A protein surface that mixes exposed hydrophobic side chains with charged ones poses a double problem: a binder has to cover the greasy parts without stranding polar groups away from water. The target here, a polymerase beta nucleotidyltransferase domain-containing protein from Bacteroidales, presented such a surface. All structures and binding outcomes below were computed predictions rather than measurements.

The target sequence was: MYGLSDTVITDICSVFRSFPNIDKVLIFGSRAKGTYSEGSDIDLAAVGENITFNQLMDINIQIEDLGLLYKVDVVDYNKNVGTPIGEHIDRVGLLFYEKQ

The starting design, a helical minibinder of 93 residues, was: SLYREAKALLRKAETFSPAAQARIEEKVEEENRKFYADKREEYDRLRAAVEADPGNEDAQDAYRDFIKKVSDARIEIVMDAIIELLIELLKKQ

This is the structural model for those sequences.
């Protein structure tokens, strides 16, 4: 899915599961559009209430600590609404994770 | 990584005042919006080219390359500014 193994997806989702204020995560960029190459970055937008800068740093660090072969970047969706990247996410974003 | 640099500074400041914490969140929003304001015109042009001819592979490639370039540049430019603010706040505390 998105050119990623189930293990990679499961490991990343486990990070988000530990942050109960994150309601969902959208994947965007080339992997959402299907234009990715094997080494393409994983671009994620977290949707949630009151995501702080400290929390966003923790999320990105925990994903880095997974030791994946991909560069992963997680942004706060709500801080990007109305910007070019927010509009891009609105157009191409697909569900990557949803809180149970 | 820039994430680890920022987190290390946050940890050194065991107690940021509520005002300092609010300043950090305000700075994040300021820098993020400023960065994307500079990109608005080129984004709109590239998006319009794709919408005018969705089968044009050159337009699609230019749009994709722009989104990747902007995402990479944002991490460096915005995060460098936030790290600078964190250093300044630690000196005052």

Each trial added mutations to the template, meaning the best design up to that point.

Trial 1 combined Tyr43Phe and Glu51Lys, and the variant's predicted hold on the target was far looser than the template's. On binder helix 3, Tyr43 had rested against target Pro84 and Glu87, while Glu51 had grazed target Arg91. The variant could not be placed reliably, so its contacts offered no explanation. A lysine near that arginine may have been repelled, but the charge reversal was not tested alone.

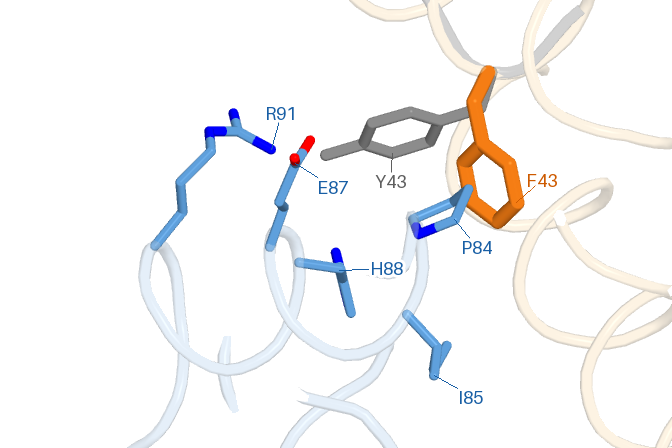
Tyr43Phe is overlaid on the template's pose near target Pro84 and Glu87, with the old side chain gray, the new one orange and target residues blue. Each close-up shows one of several predicted models, with close polar atoms joined by dashes; some don't hold up in repeat predictions, and the text doesn't count them.

In trial 2, Arg47Leu and Arg74Gln probably enhanced recognition of the target, according to the model. Leu47 on helix 3 lay against target Arg91, as the arginine had, plausibly keeping the packing while removing a repulsion between positive charges. On helix 4, position 74 traded faint contacts with target Asp73 and Val75 for one with Asn80. Binder Ile24 and Glu25 lost contacts around target Phe53, while helix 1 gained some elsewhere. Both mutations entered the template.

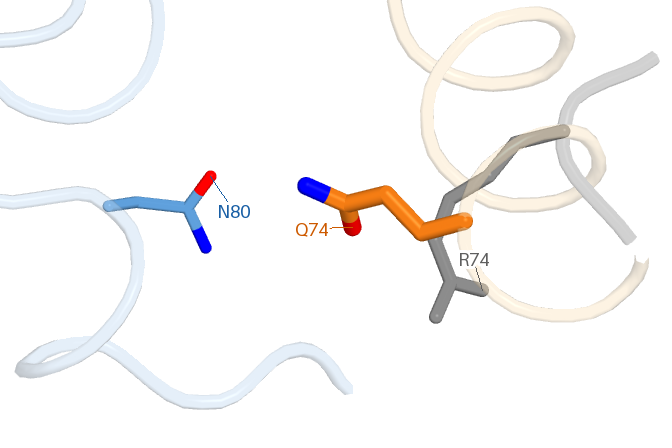
Arg74Gln is shown near target Asn80, with the old binder overlaid on the variant's pose.

With Arg4Phe and Ile67Pro introduced in trial 3, predicted affinity fell steeply. Arg4 on helix 1 had covered target Ile61 and formed a salt bridge with Asp65, and Ile67 had brushed target Phe28 and Ile85. No dependable complex emerged. Either mutation could have been responsible, since phenylalanine cannot form a salt bridge and proline would interrupt the backbone hydrogen bonding of helix 4.

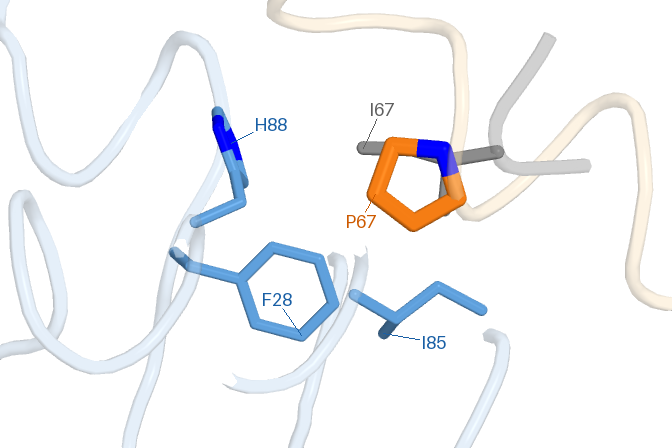
Ile67Pro is shown with target Phe28, Ile85 and His88.

For modelled binding, the pairing of Arg40Lys and Glu51Pro in trial 4 was detrimental. Binder Arg40 had leaned on target Pro84, which the lysine scarcely reached, and position 51 lost its light touch on target Arg91. Proline may also have distorted helix 3, which carried both sites. The template was retained.

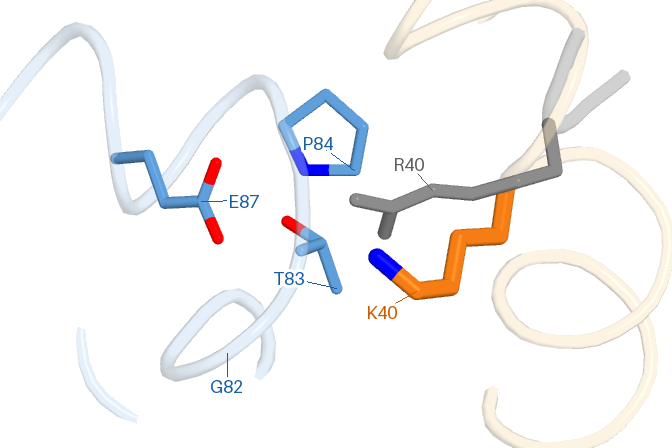
Arg40Lys is shown with target Gly82, Thr83, Pro84 and Glu87.

Trial 5 modified helix 4 through Ile67Met and Val78Ala, and computed affinity dropped sharply. Met67 engaged target Phe28, Ile85 and His88 more fully than isoleucine had, and Ala78 still met target Phe53, so the contacts did not explain the loss. The smaller alanine may have left a gap. More contact at one position was no guarantee of a better design.

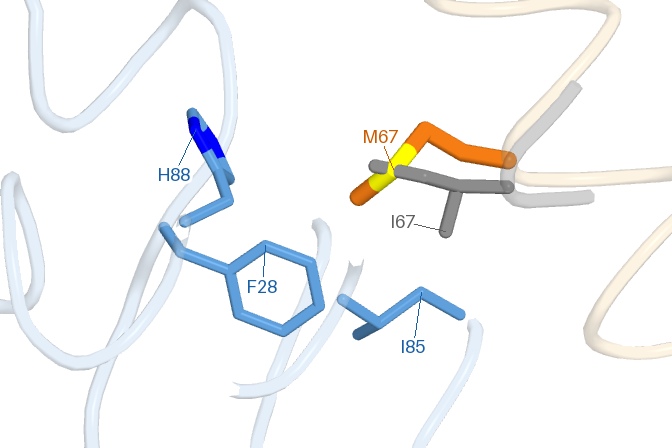
Ile67Met is shown beside target Phe28, Ile85 and His88.

Trial 6 brought in Tyr3Asn and Tyr43Ile, and the expected grip was much weaker than the template's. Tyr3 on helix 1 had lain across target Met57, Asn60, Ile61 and Glu64 while hydrogen bonding to Asp73, and Tyr43 had sat on target Pro84. The variant had no trustworthy placement. Asparagine was probably too short to replace both the ring and the hydroxyl of Tyr3, although Ile43 may have contributed.

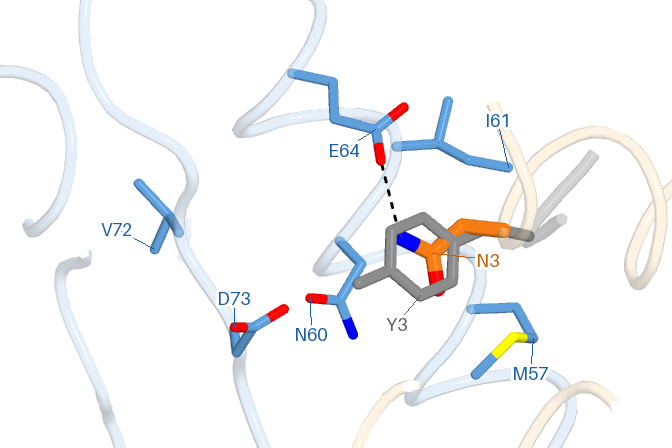
Tyr3Asn is shown with target Met57, Asn60, Ile61, Glu64 and Asp73.

Per the model, Tyr3Phe and Gln60Val in trial 7 probably impaired recognition severely. Binder Phe3 preserved the ring's packing but lacked the hydroxyl that had bonded to target Asp73. On helix 4, Val60 gave up the glutamine's marginal contacts with target Lys33 and Thr35, and binder Asp44 came near the similarly charged target Glu87. The missing hydrogen bond was a likely cause, though its effect was not isolated.

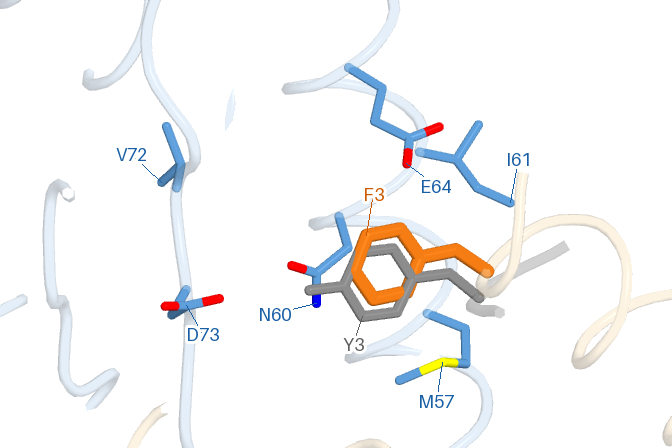
Tyr3Phe is shown among target Met57, Asn60, Ile61, Glu64 and Asp73.

With Arg40Lys and Asp44Glu in trial 8, predicted affinity held about steady, and the template stayed as it was. Binder Lys40 let go of target Pro84, and neither acid at position 44 made a lasting contact. Packing by Arg40 thus seemed dispensable, which cast suspicion on the proline in trial 4.

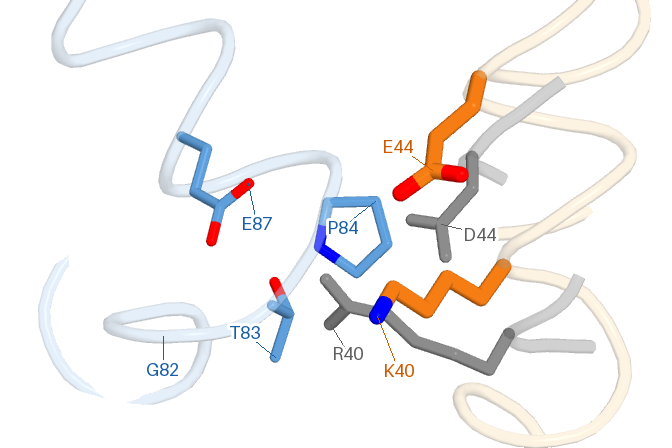
Arg40Lys and Asp44Glu are shown with target Gly82, Thr83, Pro84 and Glu87.

In trial 9, Tyr3Leu together with Glu51Pro was highly detrimental to computed binding. No reliable arrangement of the complex was found. Leucine is hydrophobic, but it could not reproduce the flat ring of binder Tyr3 or its bond to target Asp73. Since Glu51Pro had accompanied a milder loss earlier, replacing the tyrosine probably added to the damage.

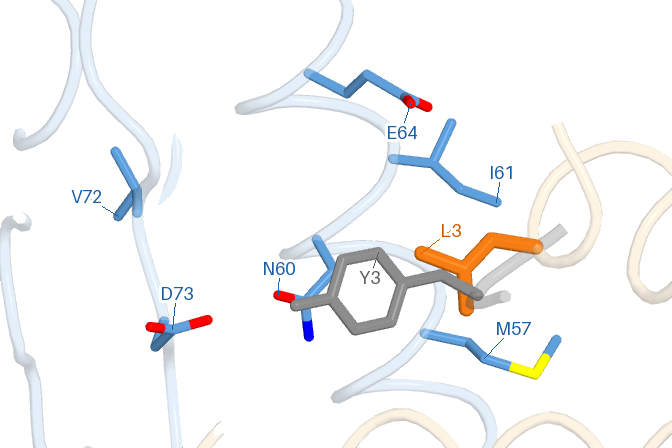
Tyr3Leu is shown near target Met57, Asn60, Ile61, Glu64 and Asp73.

Trial 10 altered the binder through Tyr43Asn and Ser71Ile, and its predicted affinity rose. Asn43 still met target Pro84, so that contact needed no aromatic ring. On helix 4, Ser71 had only skimmed Val75 on a target strand, whereas isoleucine settled against it. Shielding this nonpolar surface from water was a plausible source of the gain. Binder Tyr3 also acquired a hydrogen bond to target Asn60, though helix 1 shed some packing. Both mutations were carried forward.

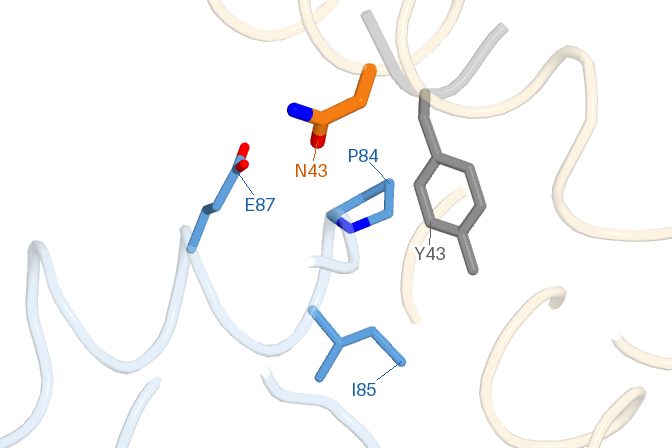
Tyr43Asn is shown with target Pro84, Ile85 and Glu87.

Judged against this template, the Arg4Ala and Leu10Phe variant of trial 11 had a far looser modelled hold. Ala4 lost the packing on target Ile61 and the salt bridge to Asp65. Leu10 had contacted target Phe53 and Asn54, but the bulkier phenylalanine lay on Met57 and Ile61. Although binder Lys7 took over the salt bridge, Tyr3 lost its packing on target Met57 and its bond to Asn60, suggesting that helix 1 fitted less well.

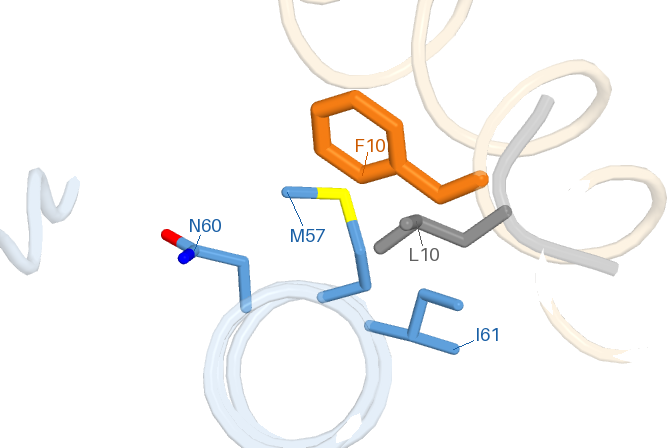
Leu10Phe is shown with target Met57, Asn60 and Ile61, with the old binder overlaid on the variant's pose.

In trial 12, Tyr63Asn and Ile75Leu probably harmed recognition greatly, by the model's estimate. Tyr63 on helix 4 had pressed against target His88 and hydrogen bonded to Arg91, while asparagine offered only a bond to His88. Further along that helix, Leu75 lost the isoleucine's contact with target Met57. Leucine and isoleucine are the same size but branch differently, so shape may have mattered. New contacts from binder Asn43 and Ile71 did not compensate.

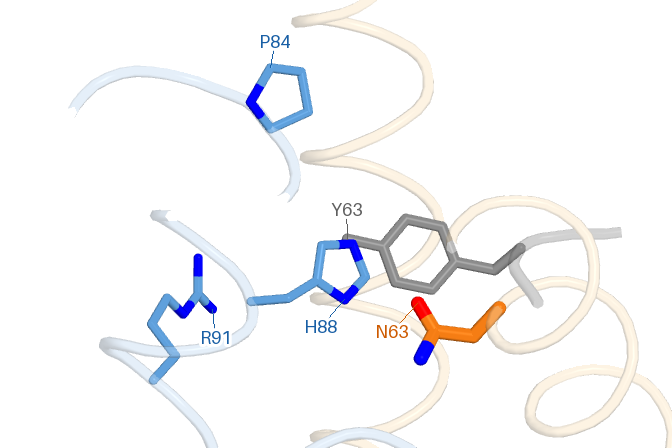
Tyr63Asn is shown with target Pro84, His88 and Arg91.

With Ile67His and Lys68His introduced in trial 13, computed affinity was essentially unchanged, and neither was adopted. His67 packed against target His88 as isoleucine had. His68 stayed loosely beside target Asp73 but no longer reached Asp41. This stretch of helix 4 apparently tolerated polar rings, even though binder Tyr63 lost its packing against target His88.

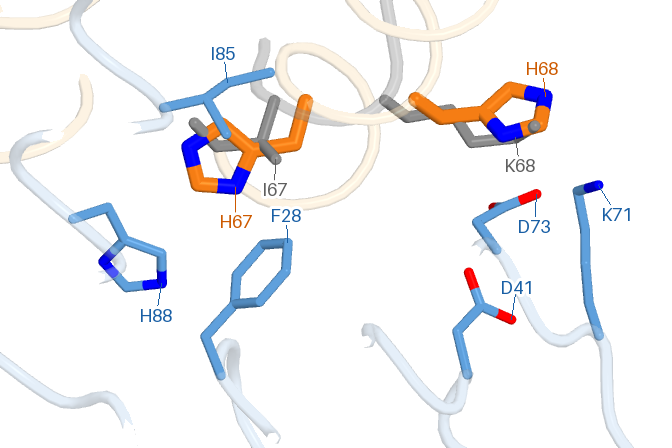
Ile67His and Lys68His are shown with target Phe28, Asp41, Asp73 and His88.

For predicted binding, Gln60Met with Val78Ile in trial 14 was strongly unfavorable. Binder Met60 reached target Lys33 and Ile78 remained on target Phe53, so the local contacts gave no clear reason. However, binder Ala6 and Leu10 parted from target Phe53 and Asn54, respectively. Taken with trial 5, this hinted that position 78 called for a side chain of valine's size, though both trials carried a second mutation.

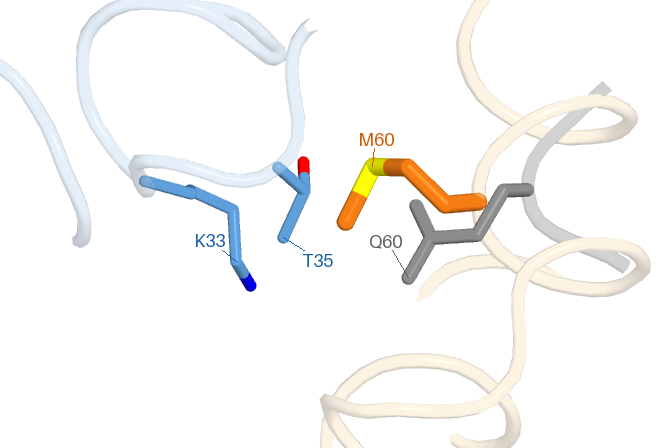
Gln60Met is shown with target Lys33 and Thr35.

Trial 15 changed the binder through Tyr3Ser and Ile75Val, and expected affinity plunged. Both original side chains had touched target Met57, and Tyr3 had also bonded to target Asn60 and Asp73. Neither smaller replacement kept a stable contact. The binder shifted, and its Arg4 lost target Ile61 and Asp65, as might happen if the two original residues had helped to position it.

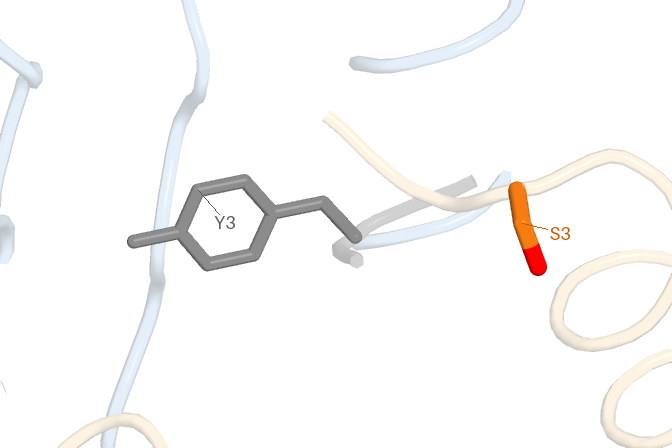
Tyr3Ser is shown with the old binder overlaid on the variant's pose and no target residue near enough to draw.

Trial 16 combined Tyr36Phe and Val70Met, and the predicted hold was firmer than the template's. Phe36 on helix 2 kept target Thr83 and Pro84 and added Ile85. Met70 on helix 4 spanned target Pro84 and Ile85, where valine had met only Ile85. Binder Ile71 also gained target Phe28 and Ile85. Removing a hydroxyl and lengthening a nonpolar side chain probably let a hydrophobic cluster close around this patch, and both mutations were kept.

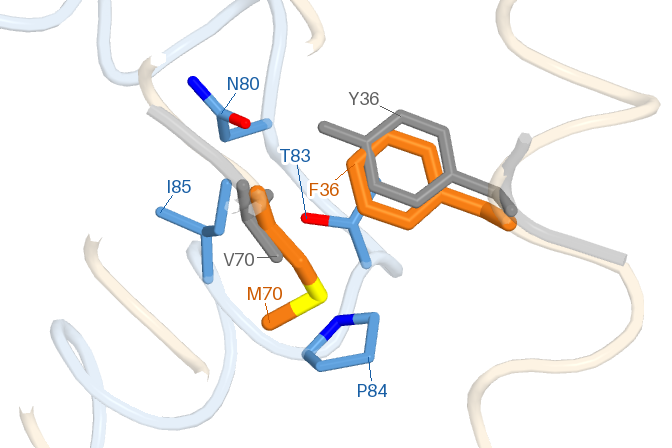
Tyr36Phe and Val70Met are shown with target Asn80, Thr83, Pro84 and Ile85.

The best design overall carried Tyr36Phe, Tyr43Asn, Arg47Leu, Val70Met, Ser71Ile and Arg74Gln. Its interface was modelled with confidence, and it was predicted to bind far better than the start.

Its sequence was: SLYREAKALLRKAETFSPAAQARIEEKVEEENRKFFADKREENDRLLAAVEADPGNEDAQDAYRDFIKKMIDAQIEIVMDAIIELLIELLKKQ

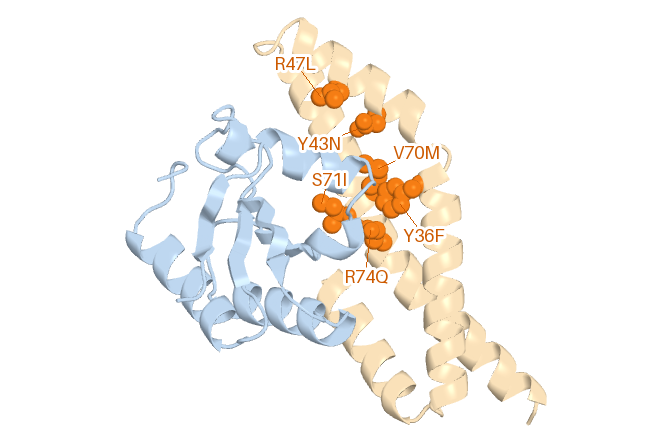
The whole final complex is shown with the target pale blue, the binder pale orange and side chains that differ from the start as orange spheres.

On binder helix 1, the predictions favored a tyrosine at position 3, with its ring on target Met57 and hydrogen bonds to Asn60 and Asp73. Nearby, binder Arg4 and Lys7 supplied positive charge for target Glu64, Asp65 and Asp58. Closely fitted aliphatic side chains at binder Ala6, Leu10, Ile75 and Val78 covered target Phe53 and Met57.

Across the rest of the site, they favored hydrophobic residues at binder positions 36, 70 and 71, enclosing target Phe28, Val75, Pro84 and Ile85. Target Arg91 was matched by an uncharged binder Leu47 and a hydrogen bond from Tyr63, while the binder's neutral amides Asn43 and Gln74 met target Pro84 and Asn80. Binder positions 40, 44, 67 and 68 allowed some variation.

Because mutations came in pairs, each individual preference remained an inference. Within that limit, the predictions argued against replacing binder Tyr3, Arg4, Gln60 or Tyr63, reshaping the side chains at positions 10, 75 and 78, reversing the charge at position 51, or putting proline within a helix.